# Mutating a nanobody against bacterial dihydroorotate dehydrogenase

Target, a bacterial dihydroorotate dehydrogenase (possibly one domain): MSILLVGGDKLDNIKEKLTEKGFKNIEHVSGRKKSDKKIKIPEKTDLVLVFVDYVGHKLSQTIKEQSRKCDVRIAFSKRSWTCMEKTIQKCIEDIGNDKRSSI

Starting nanobody, numbered sequentially along the chain: QVQLQESGGGLVQAGGSLRLSCAASGNIDSLPVIGWYRQAPGKEREFVAAIYRDGSTYYADSVKGRFTISRDNAKNTVYLQMNSLKPEDTAVYYCASVFAGYWGQGTQVTVSS

Modelled complex:
């Protein structure tokens, strides 16, 4: 299971907590580099999580468009574990409450 | 590739109990979350409960205090213990890992008054 985190500088505590949850492939882009405005969602990404308190409007719009093109779920959260955990759980509920795409 | 298979459904009287099982063909430890969903006739599918690899659990408000989700990694199985069952709990119950897109075929639970 792979997650892309967008925004913020360091992930030490967040990366450990996501690993404990079972997210084994954790990618991060801070959004502060000019090259980050050309972000490509890695292949096999299951969820894109954007930290709204660290990401400006332009980058947020760019990642939304990329997630749409790649058919990857995107969610927005403050960079705190409490907010992130609720956001991830909401994604779980929302995905499962939709009709299964394979039927 | 992981296959999920539910079992343990059946007919039970209101106030009774059932235990559902979700057996995985692959290592369930590779899935960050496994959950239960249910769909009653004429209704949209709804979330019931989830368990994460770290053991944390989440429940829909309608089942809190009555249902308990658990996992047994040695048996590669997730369980849903359903107590104090109500007719409103009647549904097909699905085991799923929704990030990975794995769904079971469902098991019928029918609660008679």
């Amino acid at each position: 299971m792979s997650i892309l985190l967008v925004g913020g500088d360091k992930l030490d505590n967040i990366k450990e907590k996501l690993t404990e949850k079972g997210f084994k492939n954790i990618e991060h882009v801070s959004g502060r580099k000019k090259s980050d405005k050309k972000i490509k969602i890695p292949e096999k990404t299951d969820l894109v999580l954007v930290f709204v308190d660290y990401v400006g409007h332009k980058l947020s719009q760019t990642i939304k468009e990329q997630s749409r093109k790649c058919d990857v779920r995107i969610a927005f959260s403050k960079r705190s574990w409490t907010c992130m955990e609720k956001t991830i759980q909401k994604c779980i509920e929302d995905i499962g409450n939709d009709k299964r795409s394979s039927i | 590739q992981v296959q999920l298979q539910e079992s343990g459904g059946g007919l039970v009287q209101a106030g009774g109990s059932l235990r559902l099982s979700c057996a995985a063909s692959g290592n369930i430890d590779s899935l960050p979350v496994i959950g239960w969903y249910r769909q009653a006739p004429g209704k949209e599918r709804e979330f019931v409960a989830a368990i994460y690899r770290d053991g944390s659990t989440y429940y829909a408000d309608s089942v809190k205090g009555r249902f308990t989700i658990s996992r047994d990694n040695a048996k590669n199985t997730v369980y849903l213990q359903m107590n104090s069952l109500k007719p409103e709990d009647t549904a097909v119950y699905y085991c799923a890992s929704v990030f990975a897109g794995y769904w079971g075929q469902g098991t019928q639970v029918t609660v008679s008054s």

All structures and binding changes here are computed predictions, not measurements.

## Valine 98 to tyrosine, phenylalanine 99 to tyrosine

In the binder's CDR3, Val98 touches target Ile92 and Ile95, while Phe99 nestles among those residues, Met1, Phe23 and Leu47. The variant is predicted to bind far more weakly than the starting design, which is retained. No reliable complex emerges. Added bulk and hydroxyl groups may suit this greasy patch poorly, though either mutation could be responsible.

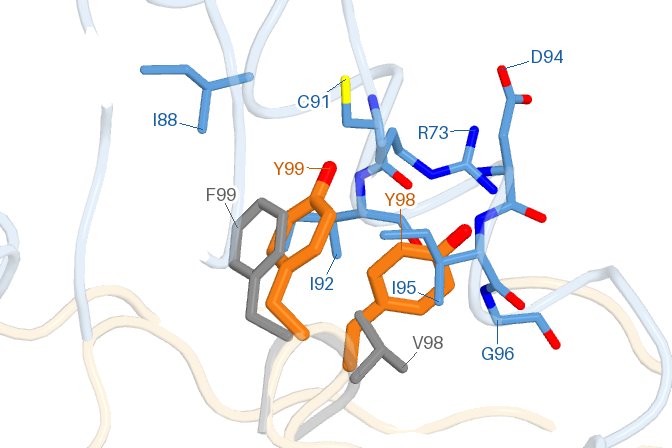
Tyrosines 98 and 99 overlaid on the earlier pose near target Ile92 and Ile95, with old side chains gray, new ones orange and target residues blue. Throughout, dashed lines are the polar contacts of just the one model drawn; only those that persist from model to model count as bonds in the text.

## Arginine 53 to leucine, tyrosine 58 to threonine

In CDR2, Arg53 touches target Gly22 and hydrogen-bonds to the Thr19 backbone; Tyr58 meets target Gln89 and hydrogen-bonds to Glu85. With both mutations, the target is expected to be held about equally tightly, so neither is adopted. Leu53 keeps the Gly22 contact and forms a backbone hydrogen bond with target Lys21, while Thr58 hydrogen-bonds to Gln89. Gains and losses may cancel.

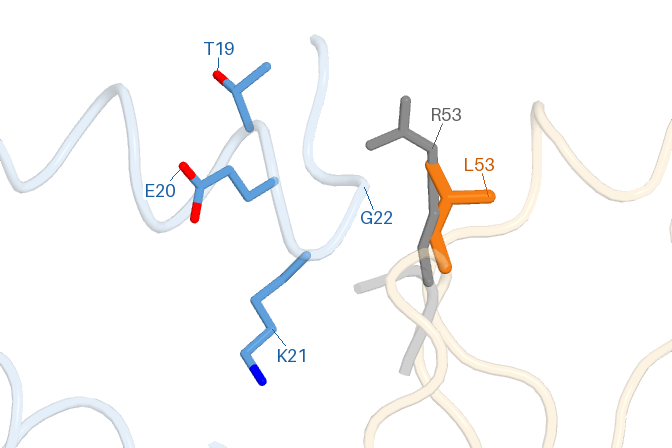
Arginine 53 to leucine, beside target Thr19 through Gly22.

## Tyrosine 52 to valine

The binder's Tyr52, in CDR2, lies against target Lys21 and Ile92 and hydrogen-bonds to Gln89. With valine in place, the modelled binder falls far short of the starting design and has no dependable pose. Valine is probably too short to bridge these helical residues as the ring does.

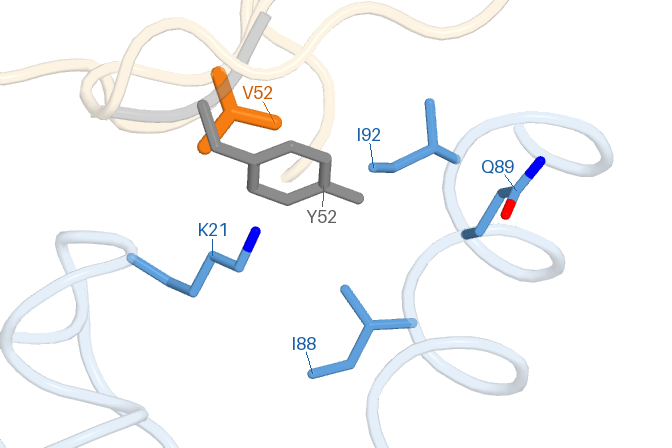
Tyrosine 52 to valine, near target Lys21, Gln89 and Ile92.

## Proline 32 to alanine, tyrosine 58 to valine

Pro32, in CDR1, rests on target Met1 and Gly22, and Tyr58 reaches target Glu85 and Gln89. Predicted binding improves, making this the best design so far, and both mutations carry forward. Ala32 keeps proline's partners, while Val58 retains only Gln89. The binder's framework residues Tyr37 and Phe47 gain contact with target Ile95 and Ile92, respectively, although some hydrogen bonds disappear, including that of Tyr52. Closer hydrophobic packing may explain the gain, which cannot be assigned to either mutation.

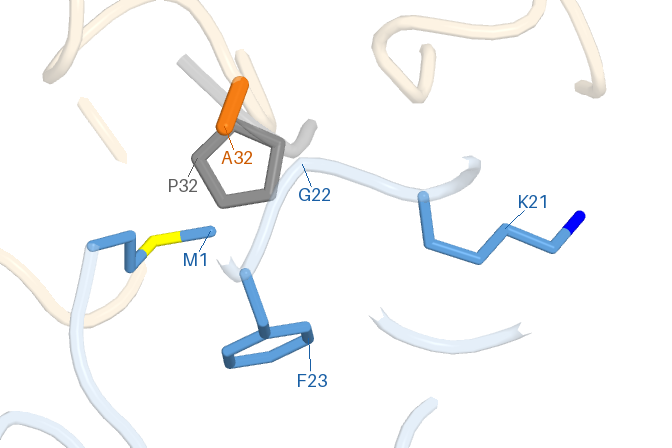
Proline 32 to alanine, beside target Met1 and Gly22.

## Alanine 32 to tyrosine, phenylalanine 99 to leucine

Ala32 touches target Met1 and Gly22. Phe99 now fills a pocket whose lining includes target Phe23, Leu47, Ile88, Cys91, Ile92 and Ile95. The pair is predicted to be highly unfavorable and is discarded. No convincing complex forms: tyrosine may crowd a tight spot, leucine may underfill the pocket, or both.

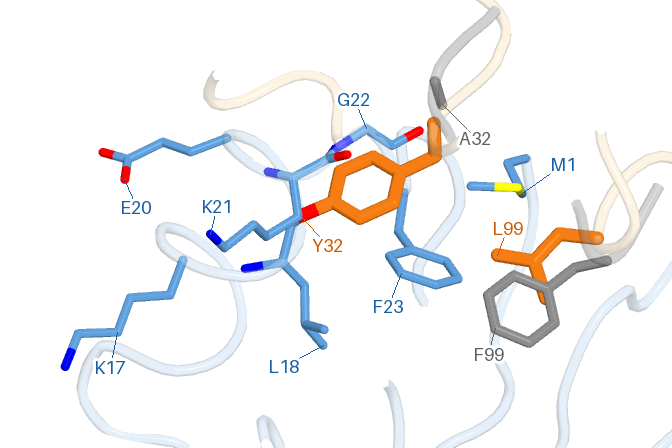
Tyr32 and Leu99 overlaid on the earlier pose, near target Met1, Gly22 and Phe23.

## Aspartate 54 to asparagine, phenylalanine 99 to isoleucine

The binder's Asp54, in CDR2, forms a salt bridge with target Lys21, while Phe99 occupies the hydrophobic pocket. This variant looks like a large step backward in the prediction. The pose shifts, Asn54 has no lasting partner, and Ile99 loses target Leu47, Ile88, Cys91 and Ile95. Both the missing charge and the poorer pocket filling plausibly contribute.

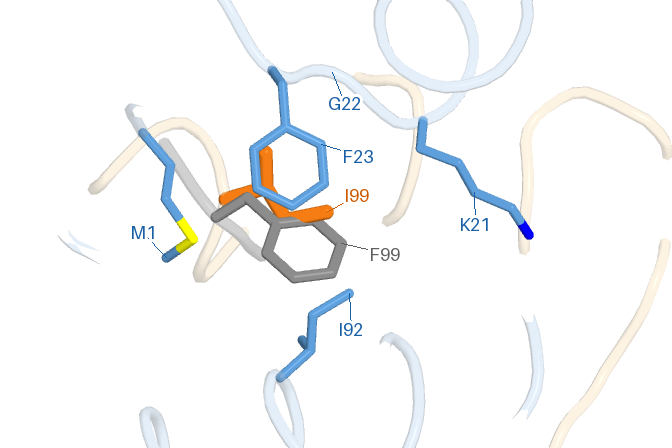
Phenylalanine 99 to isoleucine near target Met1, Phe23 and Ile92, with the old binder overlaid on the new pose.

## Valine 33 to methionine, tyrosine 52 to aspartate

Val33, in CDR1, touches target Met1 and Ile92; Tyr52 lies against target Lys21, Ile88 and Ile92. The variant's predicted binding falls far below that of the best design so far, and its placement is uncertain. Aspartate would put a charge beside two isoleucines, a likely cost, but methionine's share is unknown.

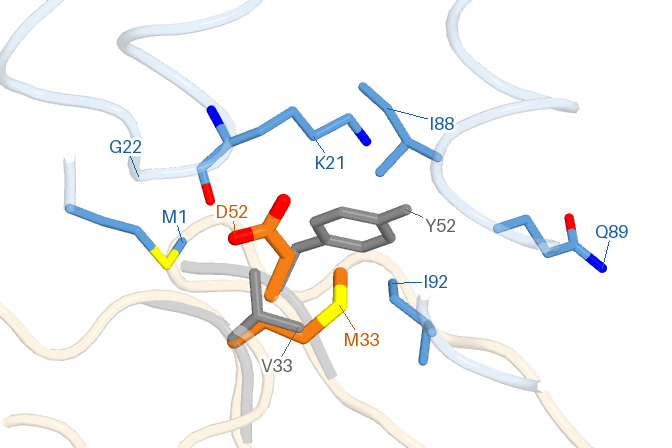
Met33 and Asp52 overlaid on the earlier pose, near target Met1, Lys21 and Ile92.

## Alanine 32 to proline, valine 98 to alanine

Ala32 sits against target Met1 and Gly22, and Val98 against target Ile92 and Ile95. Should these mutations be adopted, the target is expected to be held much more weakly, so they are set aside. No trustworthy pose results. Because the starting design accommodates proline, suspicion falls mainly on Ala98, which may leave a gap against the helix.

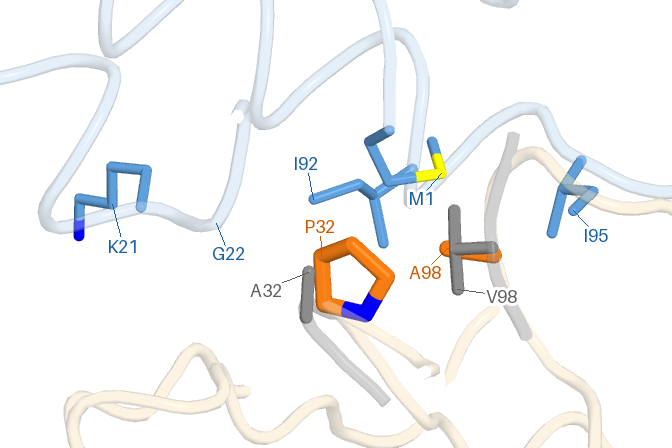
Alanine 32 to proline and valine 98 to alanine, near target Met1, Gly22, Ile92 and Ile95.

## Valine 98 to tryptophan

Val98's contact with target Ile92 and Ile95 is now altered alone. With tryptophan in place, the binder is predicted to underperform the best design so far by a wide margin. It finds no settled position, probably because the large ring cannot fit. Together with the tyrosine and alanine variants, this suggests a space suited to valine's size.

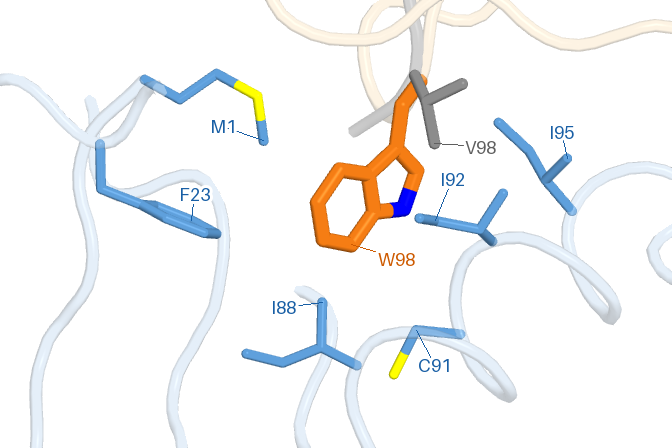
Valine 98 to tryptophan, beside target Ile92 and Ile95.

## Tyrosine 52 to histidine, valine 58 to serine

Tyr52 spans target Lys21, Ile88 and Ile92, while Val58 touches target Gln89. Computed binding is reduced, and the pair is dropped. His52 keeps Lys21 but loses both isoleucines, and Ser58 hydrogen-bonds to Gln89. The new bond apparently cannot compensate for the lost nonpolar contact.

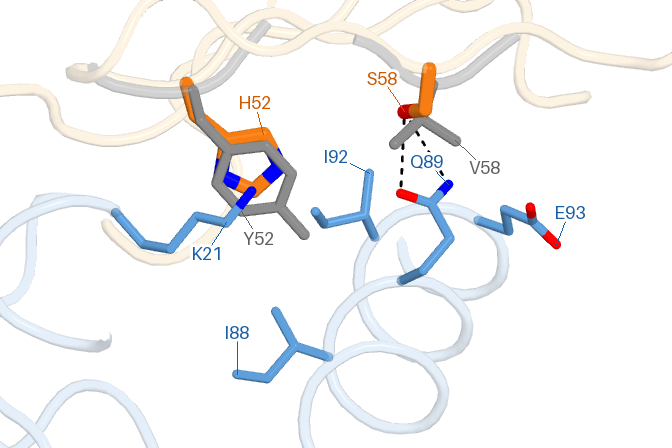
Tyrosine 52 to histidine and valine 58 to serine, near target Lys21, Gln89 and Ile92.

## Alanine 32 to tyrosine

Ala32, which contacts target Met1 and Gly22, is the only residue changed. The predicted effect is unfavorable, so alanine stays. Tyr32 touches the same partners, and the contacts do not explain the decline, though crowding is possible. The loss is smaller than when Leu99 accompanies it, suggesting that leucine adds a penalty of its own.

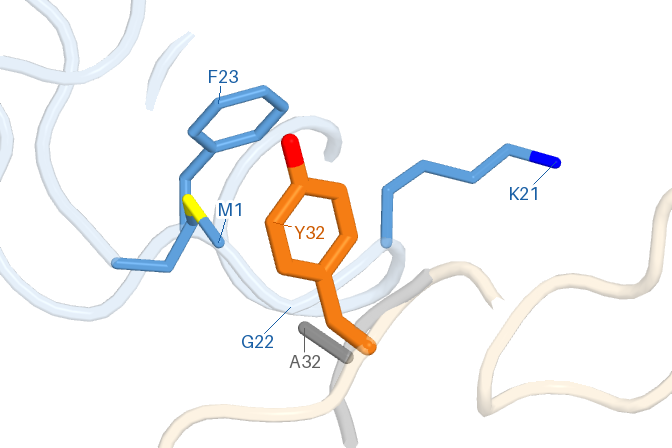
Alanine 32 to tyrosine, beside target Met1 and Gly22.

## Serine 56 to tyrosine, phenylalanine 99 to tyrosine

Ser56, in CDR2, hydrogen-bonds to target Lys21, and Phe99 sits in the nonpolar pocket. As modelled, this variant is a major setback, with no credible complex. Both variants containing Tyr99 fare this way, consistent with a pocket that resists a buried hydroxyl, although each carries a second bulky mutation.

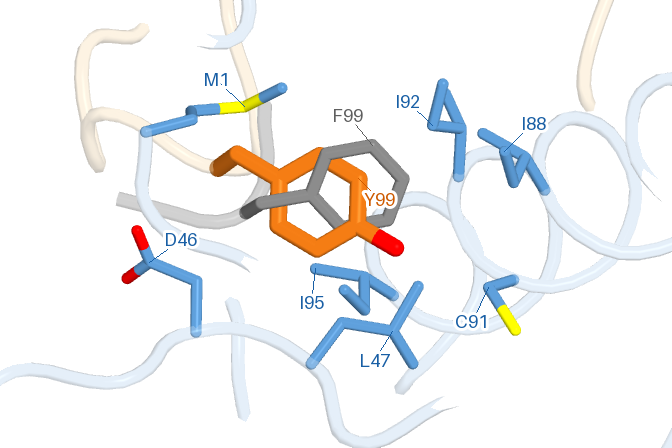
Phenylalanine 99 to tyrosine, among target Leu47, Ile88, Cys91 and Ile95.

## Aspartate 29 to serine, tyrosine 52 to phenylalanine

Asp29, in CDR1, forms a salt bridge with target Lys24; Tyr52 touches target Lys21, Ile88 and Ile92. The variant's predicted binding trails that of the best design so far. Phe52 preserves the ring's contacts, whereas Ser29 makes no persistent contact. The lost salt bridge is a plausible cause, but a role for tyrosine's hydroxyl cannot be excluded.

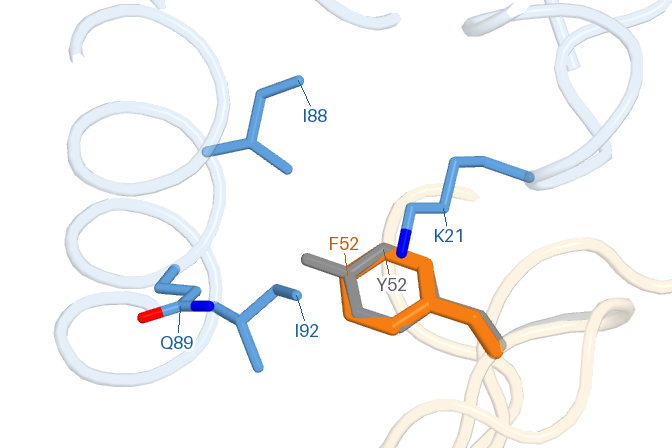
Tyrosine 52 to phenylalanine, near target Lys21, Ile88 and Ile92.

## Arginine 53 to leucine

Arg53 now touches target Gly22, shares a backbone hydrogen bond with Lys21, and lies near the positively charged Lys24. With leucine, the target is predicted to be held more tightly, and this becomes the best design so far. Leu53 keeps both contacts, so relief of charge repulsion is the likely benefit. The earlier Leu53 variant, which shows no gain, also carries Thr58 and comes from a design without that close approach to Lys24.

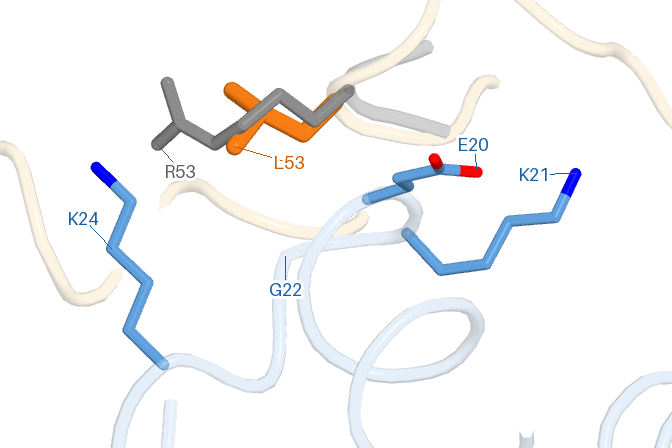
Arginine 53 to leucine, near target Lys21, Gly22 and Lys24.

## Leucine 53 to glutamate, aspartate 54 to tyrosine

Leu53 contacts target Gly22 and the Lys21 backbone. Asp54 pairs with target Lys21 and makes a backbone hydrogen bond with Glu20, despite their like charges. With both replaced, the modelled binder underperforms the best design so far. Glu53 gains a salt bridge to target Lys24 and Tyr54 touches Gly22, but their links to Glu20 and Lys21 vanish. One new charge pair apparently cannot replace that network.

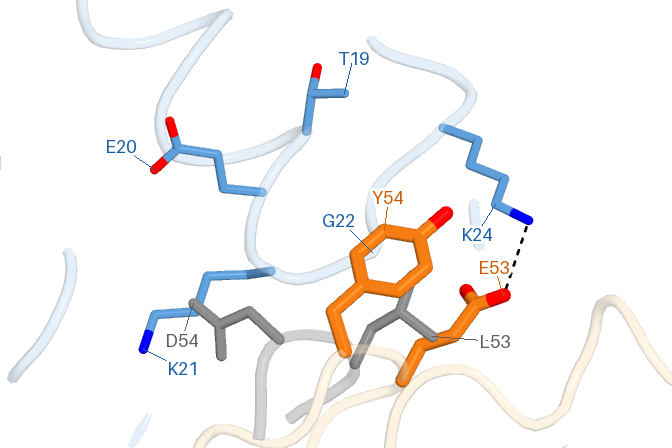
Leucine 53 to glutamate and aspartate 54 to tyrosine, near target Glu20, Lys21, Gly22 and Lys24.

## Threonine 57 to alanine

Thr57, in CDR2, has no sustained contact with the target. Predicted binding is essentially unchanged, and threonine is kept. Ala57 makes no lasting contact either, which probably explains the indifference.

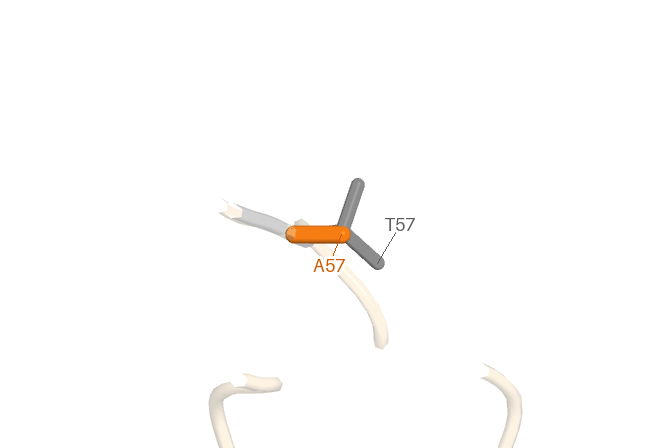
Threonine 57 to alanine, with no target residue close enough to be drawn.

## Aspartate 29 to serine, tyrosine 52 to glutamate

Asp29 now only grazes target Met1, while Tyr52 still meets target Lys21, Ile88 and Ile92. The computed effect is strongly unfavorable, leaving no well-defined complex, and both mutations are dropped. Ser29 costs less when paired with Phe52, albeit in an earlier design, which points toward glutamate. An acid seems a poor match for the isoleucines, even with a lysine nearby.

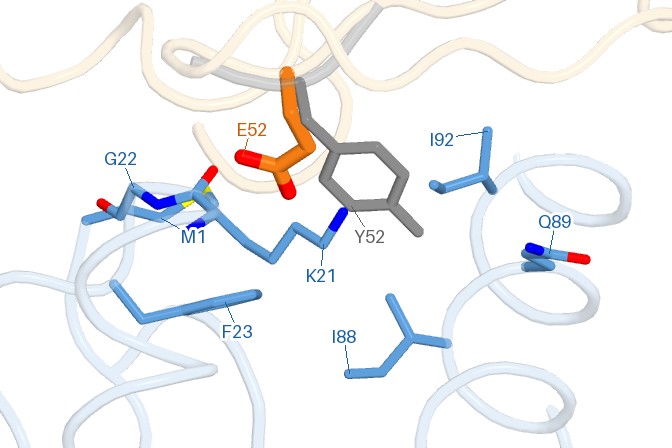
Tyrosine 52 to glutamate, overlaid on the earlier pose near target Lys21, Ile88 and Ile92.

## Valine 33 to isoleucine, alanine 100 to arginine

Val33 touches target Met1 and Ile92, and Ala100, in CDR3, just brushes target Asp46. The variant is predicted to be an improvement, and both mutations are kept. Ile33 retains Met1 and exchanges Ile92 for Phe23, while Arg100 lies against Met1 and forms a salt bridge with Asp46. The new charge pair and the altered packing may both help; their effects are not separated.

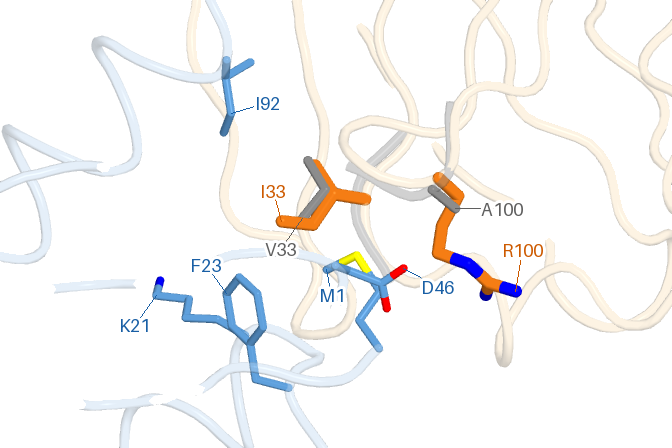
Valine 33 to isoleucine and alanine 100 to arginine, near target Met1, Phe23 and Asp46.

## What the predictions favor

The best design overall carries Ala32, Ile33, Leu53, Val58 and Arg100. It has a confidently modelled interface and is predicted to bind far better than the starting nanobody.

Final sequence: QVQLQESGGGLVQAGGSLRLSCAASGNIDSLAIIGWYRQAPGKEREFVAAIYLDGSTVYADSVKGRFTISRDNAKNTVYLQMNSLKPEDTAVYYCASVFRGYWGQGTQVTVSS

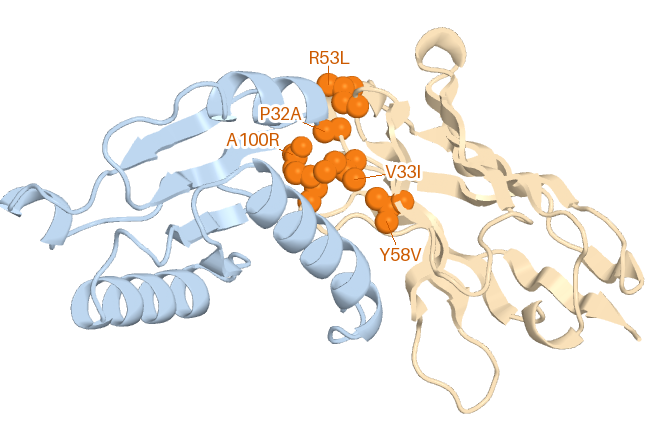
The final complex, with the target pale blue, the binder pale orange and side chains that differ from the start as orange spheres.

The predictions favor a closely fitted hydrophobic core. The binder's Phe99 fills the pocket around target Phe23, Leu47, Ile88, Cys91, Ile92 and Ile95, beside a compact Val98. Tyr52 supplies a large ring between target Lys21 and the helix bearing Ile88 and Ile92, and framework residues Tyr37, Arg45, Phe47 and Trp103 extend the contact along that helix.

Around this core, the favored binder has a small residue at 32, branched nonpolar residues at 33 and 58, and an uncharged leucine at 53. Its Asp54 and Ser56 engage target Lys21, and its Arg100 complements target Asp46.

The predictions argue against resizing position 98, placing short or acidic side chains at 52, adding bulk at 32, bringing positive charge near target Lys24, or giving up the acid at 54. Every variant that replaces Phe99 also fares much worse, though always alongside another mutation, so phenylalanine remains the best-supported choice there.